Student: The target is a TIGR03668 family PPOX class F420-dependent oxidoreductase from an Acidobacteriota bacterium: MALRVMALRIMPLRIMPLRIMPLRIMPLRIPGPFKKKLTSARVARLATMDGRSPYLVPVCFAFDGKHIYTAIDKKPKKSRVKELQRVRNIRVNPQVALILDEYDEDWSKLWYMLVRGPADLIKDSERDRSRAIQLLRRKYPQYRMGLLADDSQVIRITPEKIVCWGKP

The starting minibinder is: MKKSEEEELDEFLDLEMDIRSELMDNGNSIKIYEKYIKKIKEKIKKIKNPKIRKFYEEFLEELKEEKEEAEKSQ

Structure prediction before any mutation:
Amino acid sequence: MALRVMALRIMPLRIMPLRIMPLRIMPLRIPGPFKKKLTSARVARLATMDGRSPYLVPVCFAFDGKHIYTAIDKKPKKSRVKELQRVRNIRVNPQVALILDEYDEDWSKLWYMLVRGPADLIKDSERDRSRAIQLLRRKYPQYRMGLLADDSQVIRITPEKIVCWGKP
Amino acid sequence: MKKSEEEELDEFLDLEMDIRSELMDNGNSIKIYEKYIKKIKEKIKKIKNPKIRKFYEEFLEELKEEKEEAEKSQ
């Protein structure tokens, strides 16, 4: 049994047991309509936490078929400003969640996609960071206007658990 | 006719996404891995920009590693 996916409609708190997968070079299995949403959707919400408080922000993101990437906003003008909260959170607890959804007044068209897995900052490879930055610049031309620098930090999310619900 | 480095990177990214999509659509078939490993090896021979070639070489190694892992899971 590879993946238990349950459509969550109007959910009371129902917790499905997760199958503990052995080690993880596991190919992603995403239903086709939801795969298209990972490439076309413009905003996701990224959840991080440090063991005390959840932290939730809207993000732009890009998907390359294996990982999800989101950039860190430009640093404040001040030098040596504290790290952003989501960066500190990921260092303390790399497990993150990311959700995509779309509201429609016709509720038969509602859907969401919840991705959970570890995140890291791309540090060890300028090529990996450059690749991720180019993916983001392709999806969001606005980034080319100085909002995303070649040396910007990028969060890389490795999806491990995906819940797909609805009809996207 | 001479492509910029950015244009060559974009071509790589398109190819990478196309390959990943086909793998997902076909259950990450070992045959699909073998097809693209061969194709990427041939593509590398034609890449002149060493920065661009490195993207292809790293992707080739990823595909080989994923294929080996898929073989173990059978």

Tutor: All structures and outcomes here are computed, with each effect judged at the predicted interface rather than measured.

Student: Is any binding penalty predicted from R20K? Arg20 is in the binder's first helix and has no reliable contacts, since the starting design has no dependable pose.

Tutor: Yes, a penalty. Lysine keeps the positive charge, but the pose stays uncertain, so contacts can't explain the drop.

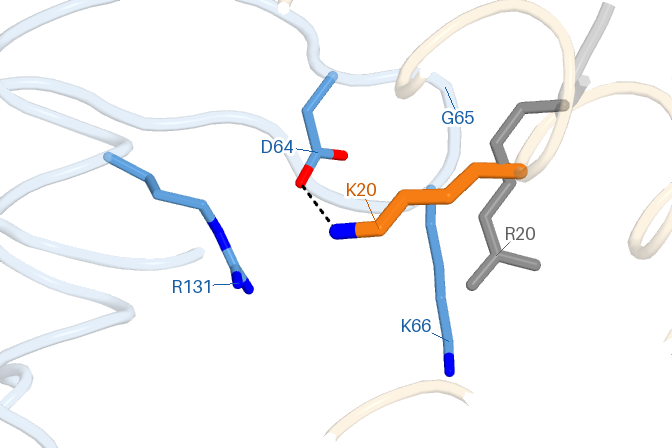
R20K near target Asp64, Gly65, Lys66 and Arg131, with the old side chain gray, the new one orange and target residues blue. Here and below, any dashes link polar atoms that lie close in one sampled model; only those that persist from model to model count as bonds in the text.

Student: Asp10, in the same helix, has no known partner either. Is the D10H variant a stronger binder?

Tutor: No, it's predicted to be weaker. The swap removes a negative charge, and the binder still has no settled position.

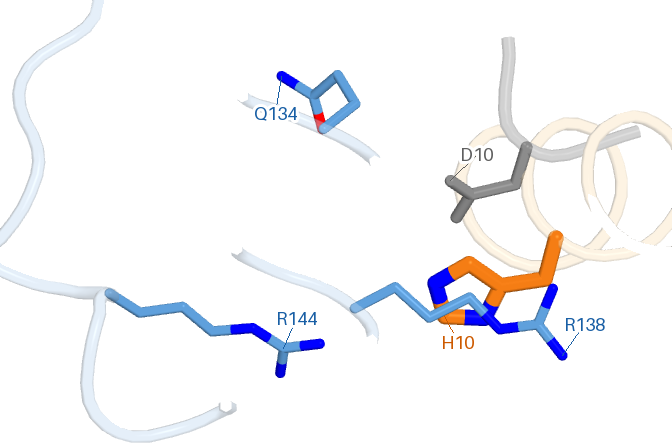
D10H near target Gln134, Arg138 and Arg144.

Student: Would S21T, at another first-helix position without established contacts, leave binding unaffected?

Tutor: No, predicted binding drops. Threonine adds only a methyl group, and without a trustworthy pose the cause is unclear.

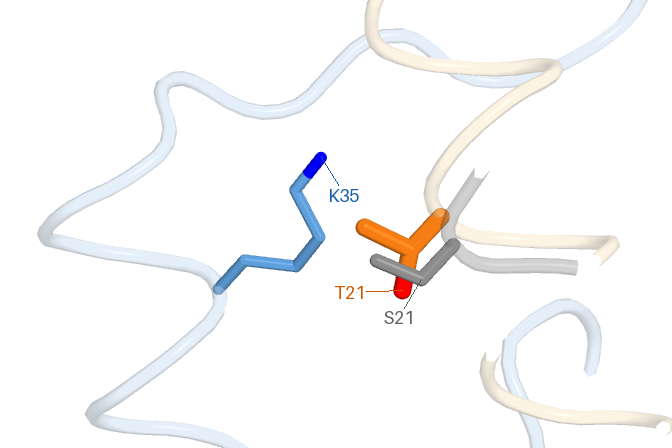
S21T near target Lys35.

Student: Any penalty from M17K? Met17 is also on that helix, with no clear partner.

Tutor: Yes, the model gives a penalty. A charge replaces a hydrophobic side chain, and the placement remains unresolved.

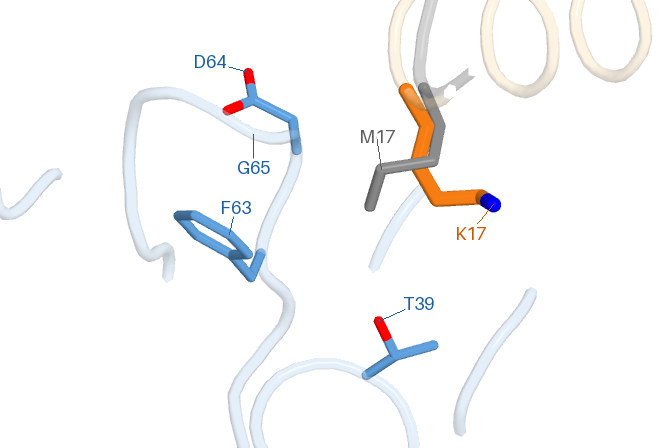
M17K near target Thr39, Phe63, Asp64 and Gly65.

Student: Does L13N make a stronger binder? Leu13, one turn earlier, has no contacts we can trust.

Tutor: No, a weaker one is expected. Asparagine is polar where leucine is greasy, but no reliable interface shows whether that matters.

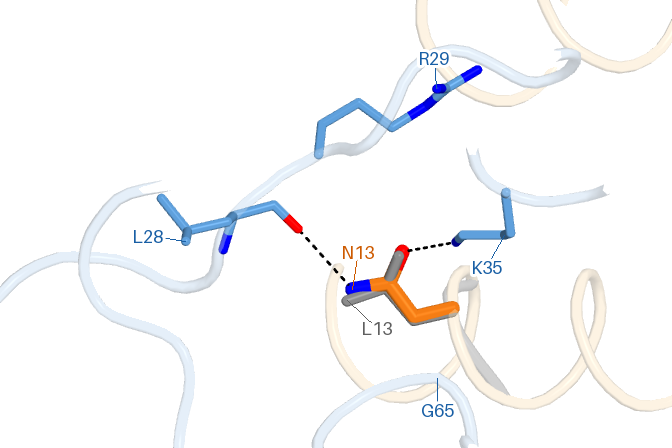
L13N near target Leu28, Arg29, Lys35 and Gly65, with the old binder laid onto the new pose.

Student: Is it true that R20V, again at the unplaced Arg20, leaves binding unaffected?

Tutor: No, computed binding falls, and the pose is still in doubt. Neither lysine nor valine improves on arginine in this background.

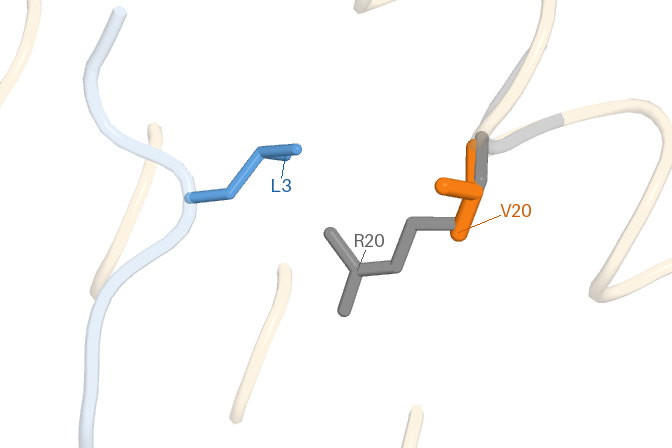
R20V near target Leu3, with the old binder laid onto the new pose.

Student: Does L9F cost anything? Leu9 lies early in the first helix, without a defined partner.

Tutor: Yes, there's a predicted penalty. The larger aromatic side chain brings no convincing pose, so the starting design remains the running best.

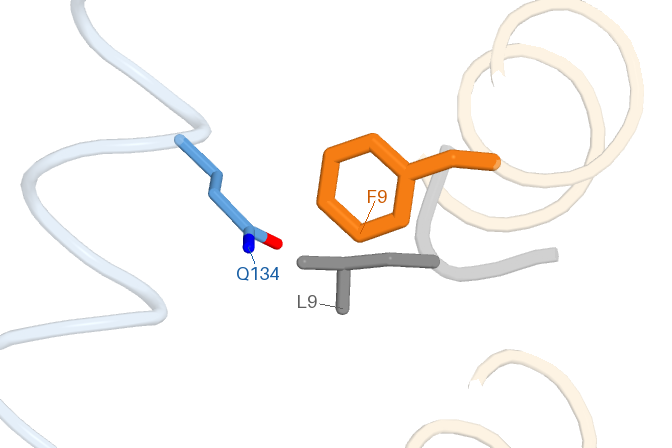
L9F near target Gln134.

Student: Met24, late in the first helix, has no established contacts. Is the M24N variant a stronger binder?

Tutor: Yes, it's predicted to be far stronger, and it becomes the running best. A credible pose appears, with Asn24 hydrogen-bonding to the backbone of target Leu28 and Ile30 and resting against Arg29. Asparagine's amide can both donate and accept hydrogen bonds, so it probably anchors this target loop in a way methionine cannot.

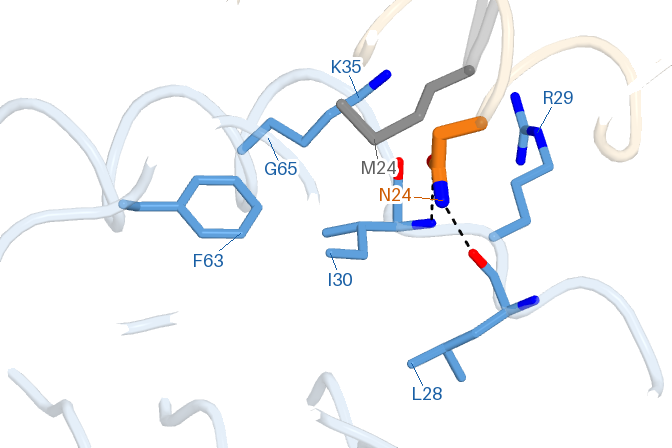
M24N with target Leu28, Arg29, Ile30, Lys35, Phe63 and Gly65.

Student: On top of that, would S29Y leave binding unaffected? Ser29 sits in a binder loop and has no lasting contact with the target.

Tutor: No, predicted binding drops sharply, and the pose becomes uncertain again. No lost contact of serine explains this. Perhaps the loop needs a small residue to hold its shape.

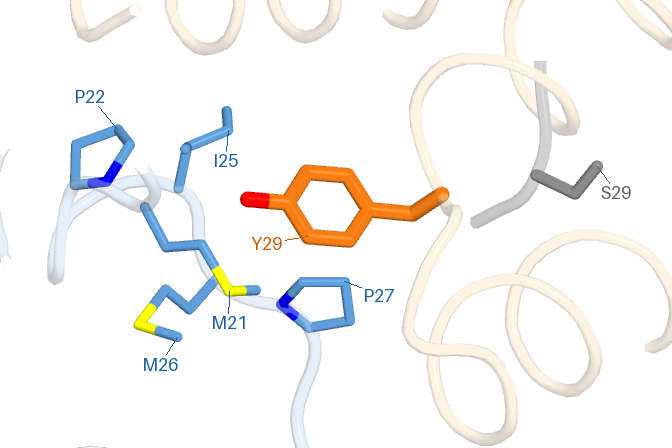
S29Y near target Met21, Pro22, Ile25, Met26 and Pro27.

Student: Any penalty from L13I? In the running best, Leu13 lies against Gln134, Leu135 and Arg138 on a target helix.

Tutor: None; it's a large predicted bonus, and the running best now carries M24N/L13I. The pose shifts, and Ile13 meets target Arg131, Gln134 and Leu135. Binder Glu6 and Asp10 gain hydrogen bonds to Gln134, and Leu9 reaches Ser130. Binder Glu16 also escapes the like charge of target Asp64, though Asp10 loses a backbone hydrogen bond with Arg138 and Phe12 leaves Arg131. Isoleucine is still hydrophobic but branches nearer the backbone, which may seat the whole helix better.

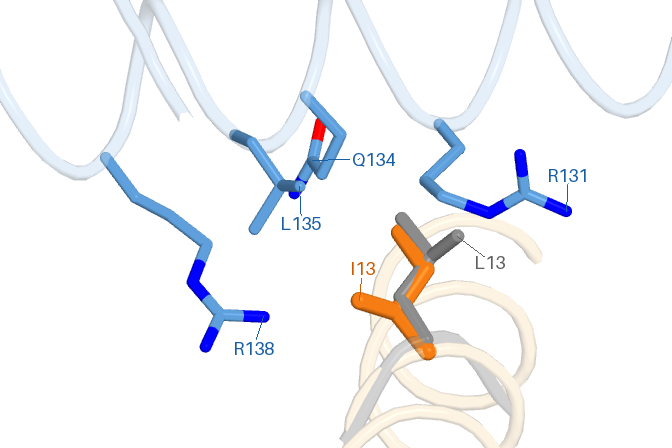
L13I with target Arg131, Gln134, Leu135 and Arg138, with the old binder laid onto the new pose.

Student: Does S29Y make a stronger binder in this new background? Ser29 still makes no consistent target contact.

Tutor: No, it's modelled as weaker. Tyr29 does reach target Met26 and Pro27, but the neighbouring contacts rearrange. Binder Asn24 gains hydrogen bonds to the backbone of Leu28 and Gly65 while losing its backbone hydrogen bond with Arg29. Binder Ser21 lets go of Lys35, and Arg20 leaves Pro27. In both backgrounds, the bulky ring seems to disturb more than it adds.

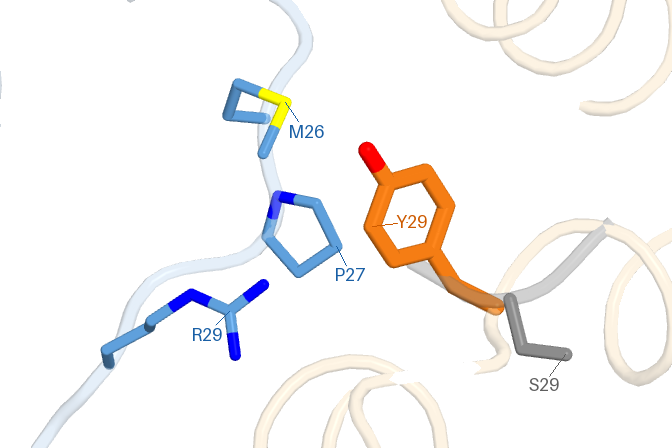
S29Y with target Met26, Pro27 and Arg29, with the old binder laid onto the new pose.

Student: Glu16, in the first helix, forms salt bridges with target Arg127 and Arg131. Would E16A leave binding unaffected?

Tutor: No, expected binding falls steeply. Ala16 keeps no regular contact with the target. Some packing appears elsewhere, but binder Glu6 and Asp10 lose their hydrogen bonds to Gln134. The acid probably holds the helix in register against those arginines.

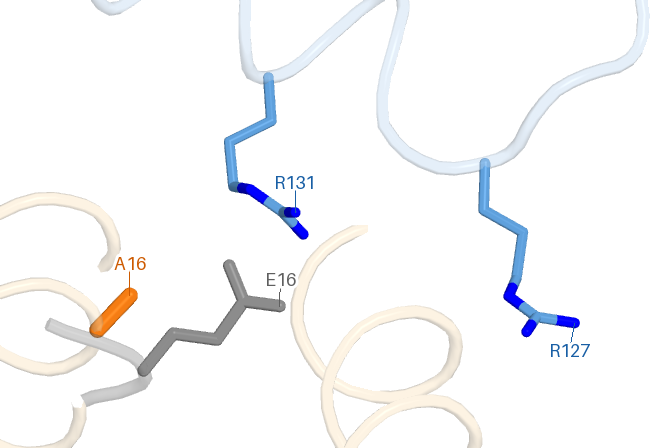
E16A with target Arg127 and Arg131.

Student: Any penalty from F12L? Phe12, on the same helix, leans on target Arg127.

Tutor: Yes, a penalty is predicted. Leu12 doesn't keep hold of the target, and although binder Glu16 gains packing on Arg131, Met17 leaves Leu135, Arg20 leaves Pro27 and Tyr33 leaves Met26. A flat aromatic ring likely suits arginine's side chain better than the shorter leucine does.

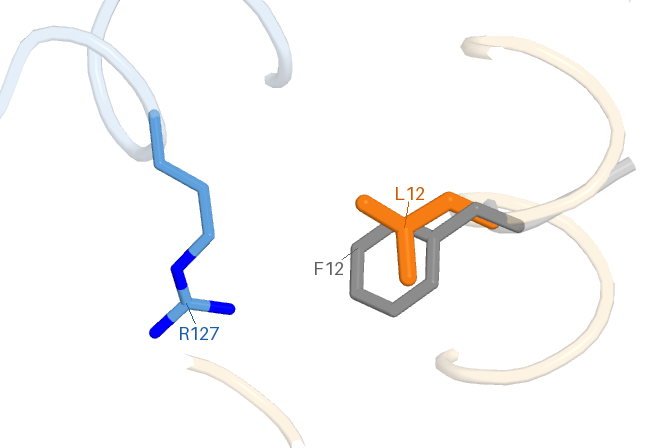
F12L with target Arg127.

Student: Glu62, in the binder's third helix, makes salt bridges to target Lys66 and Arg127. Is the E62P variant a stronger binder?

Tutor: No, it's far weaker in the prediction. Pro62 only grazes Lys66. Binder Asp10 and Ile13 gain contacts with Arg138, while Leu9 leaves Ser130 and Phe12 leaves Arg127. Proline removes the charge and also tends to break helices, and this swap can't separate those effects.

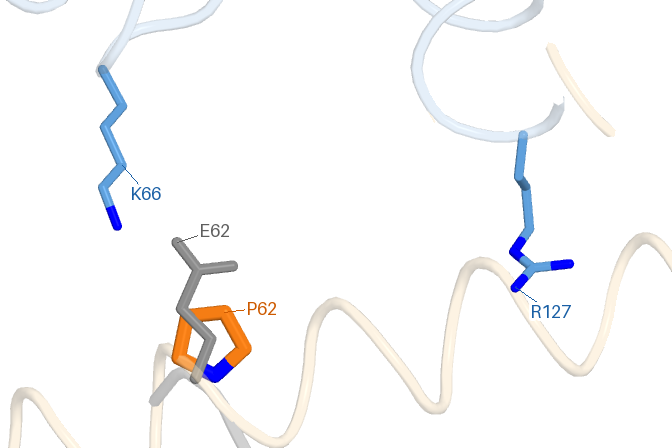
E62P with target Lys66 and Arg127.

Student: Ser21 now hydrogen-bonds to target Lys35. Is it true that S21Y leaves binding unaffected?

Tutor: No, computed binding drops a long way. Tyr21 makes a backbone hydrogen bond with Lys35, presses against Lys35 and Gly65, and hydrogen-bonds to Thr39. Yet at the helix's other end, binder Glu6 loses its salt bridge to Arg144, and Leu9 and Asp10 stop packing against Gln134. The ring may lever the helix out of place, so local gains can mislead.

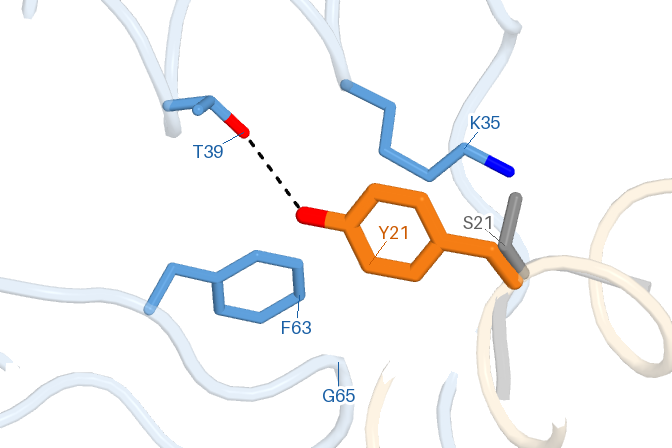
S21Y with target Lys35, Thr39, Phe63 and Gly65.

Student: Any penalty from E16R, which reverses the charge that pairs with target Arg127 and Arg131?

Tutor: Yes, a predicted penalty, though smaller than with alanine. Arg16 forms a salt bridge with target Asp64 and lies against Arg131, close to its like charge. Binder Phe12 moves from Arg127 to Arg131, and Ile13 from Leu135 to Arg138. The new salt bridge may partly offset losing the original ones.

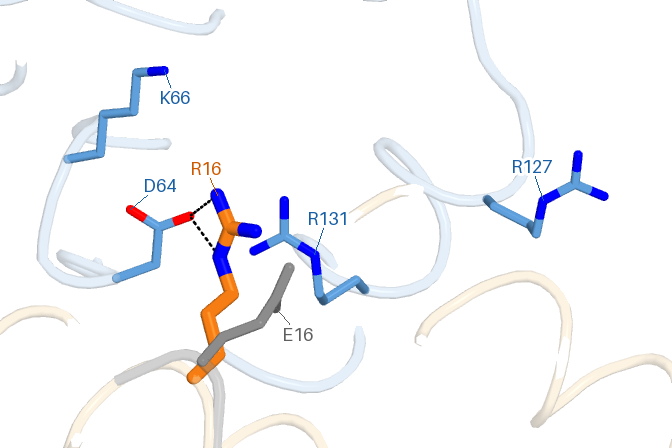
E16R with target Asp64, Lys66, Arg127 and Arg131.

Student: Which design is best overall?

Tutor: The M24N/L13I design, which has a confidently modelled interface and is predicted to bind far better than the start: MKKSEEEELDEFIDLEMDIRSELNDNGNSIKIYEKYIKKIKEKIKKIKNPKIRKFYEEFLEELKEEKEEAEKSQ

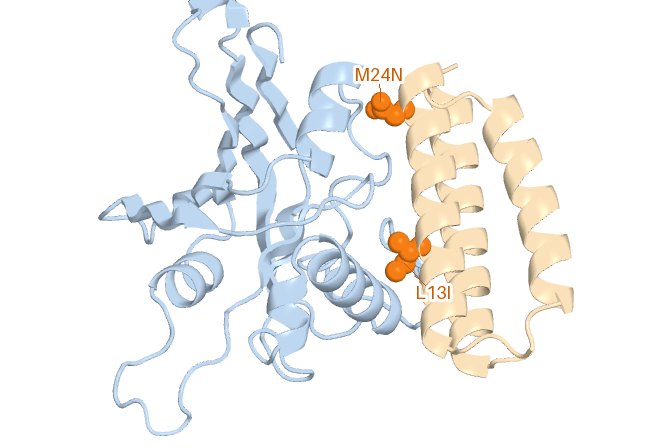
The whole final complex, with the target pale blue, the binder pale orange and side chains that differ from the start as orange spheres.

Student: What does this target want from a binder?

Tutor: The predictions favor an acidic face with a few well-fitted hydrophobic side chains. On the binder's first helix, Asn24 supplies an amide for the backbone of the target loop around Arg29, Ile13 supplies a branched hydrophobe against Leu135, and Phe12 lays a ring on Arg127. Position 21 suits a small polar residue beside Lys35.

Acids meet the target's positive charges: binder Glu16 pairs with Arg127 and Arg131, and Glu62 with Lys66 and Arg127. Binder Glu6 also pairs with Arg144, Asp10 and Asp14 with Arg138, Asp25 with Lys35, Glu58 with Arg127 and Glu66 with Lys66, though none of these is swapped in the settled pose.

The predictions argue against removing or reversing the charge at 16, shrinking Phe12 to leucine, putting proline at 62, or placing tyrosine at 21 or 29, where added contacts come at the expense of existing ones.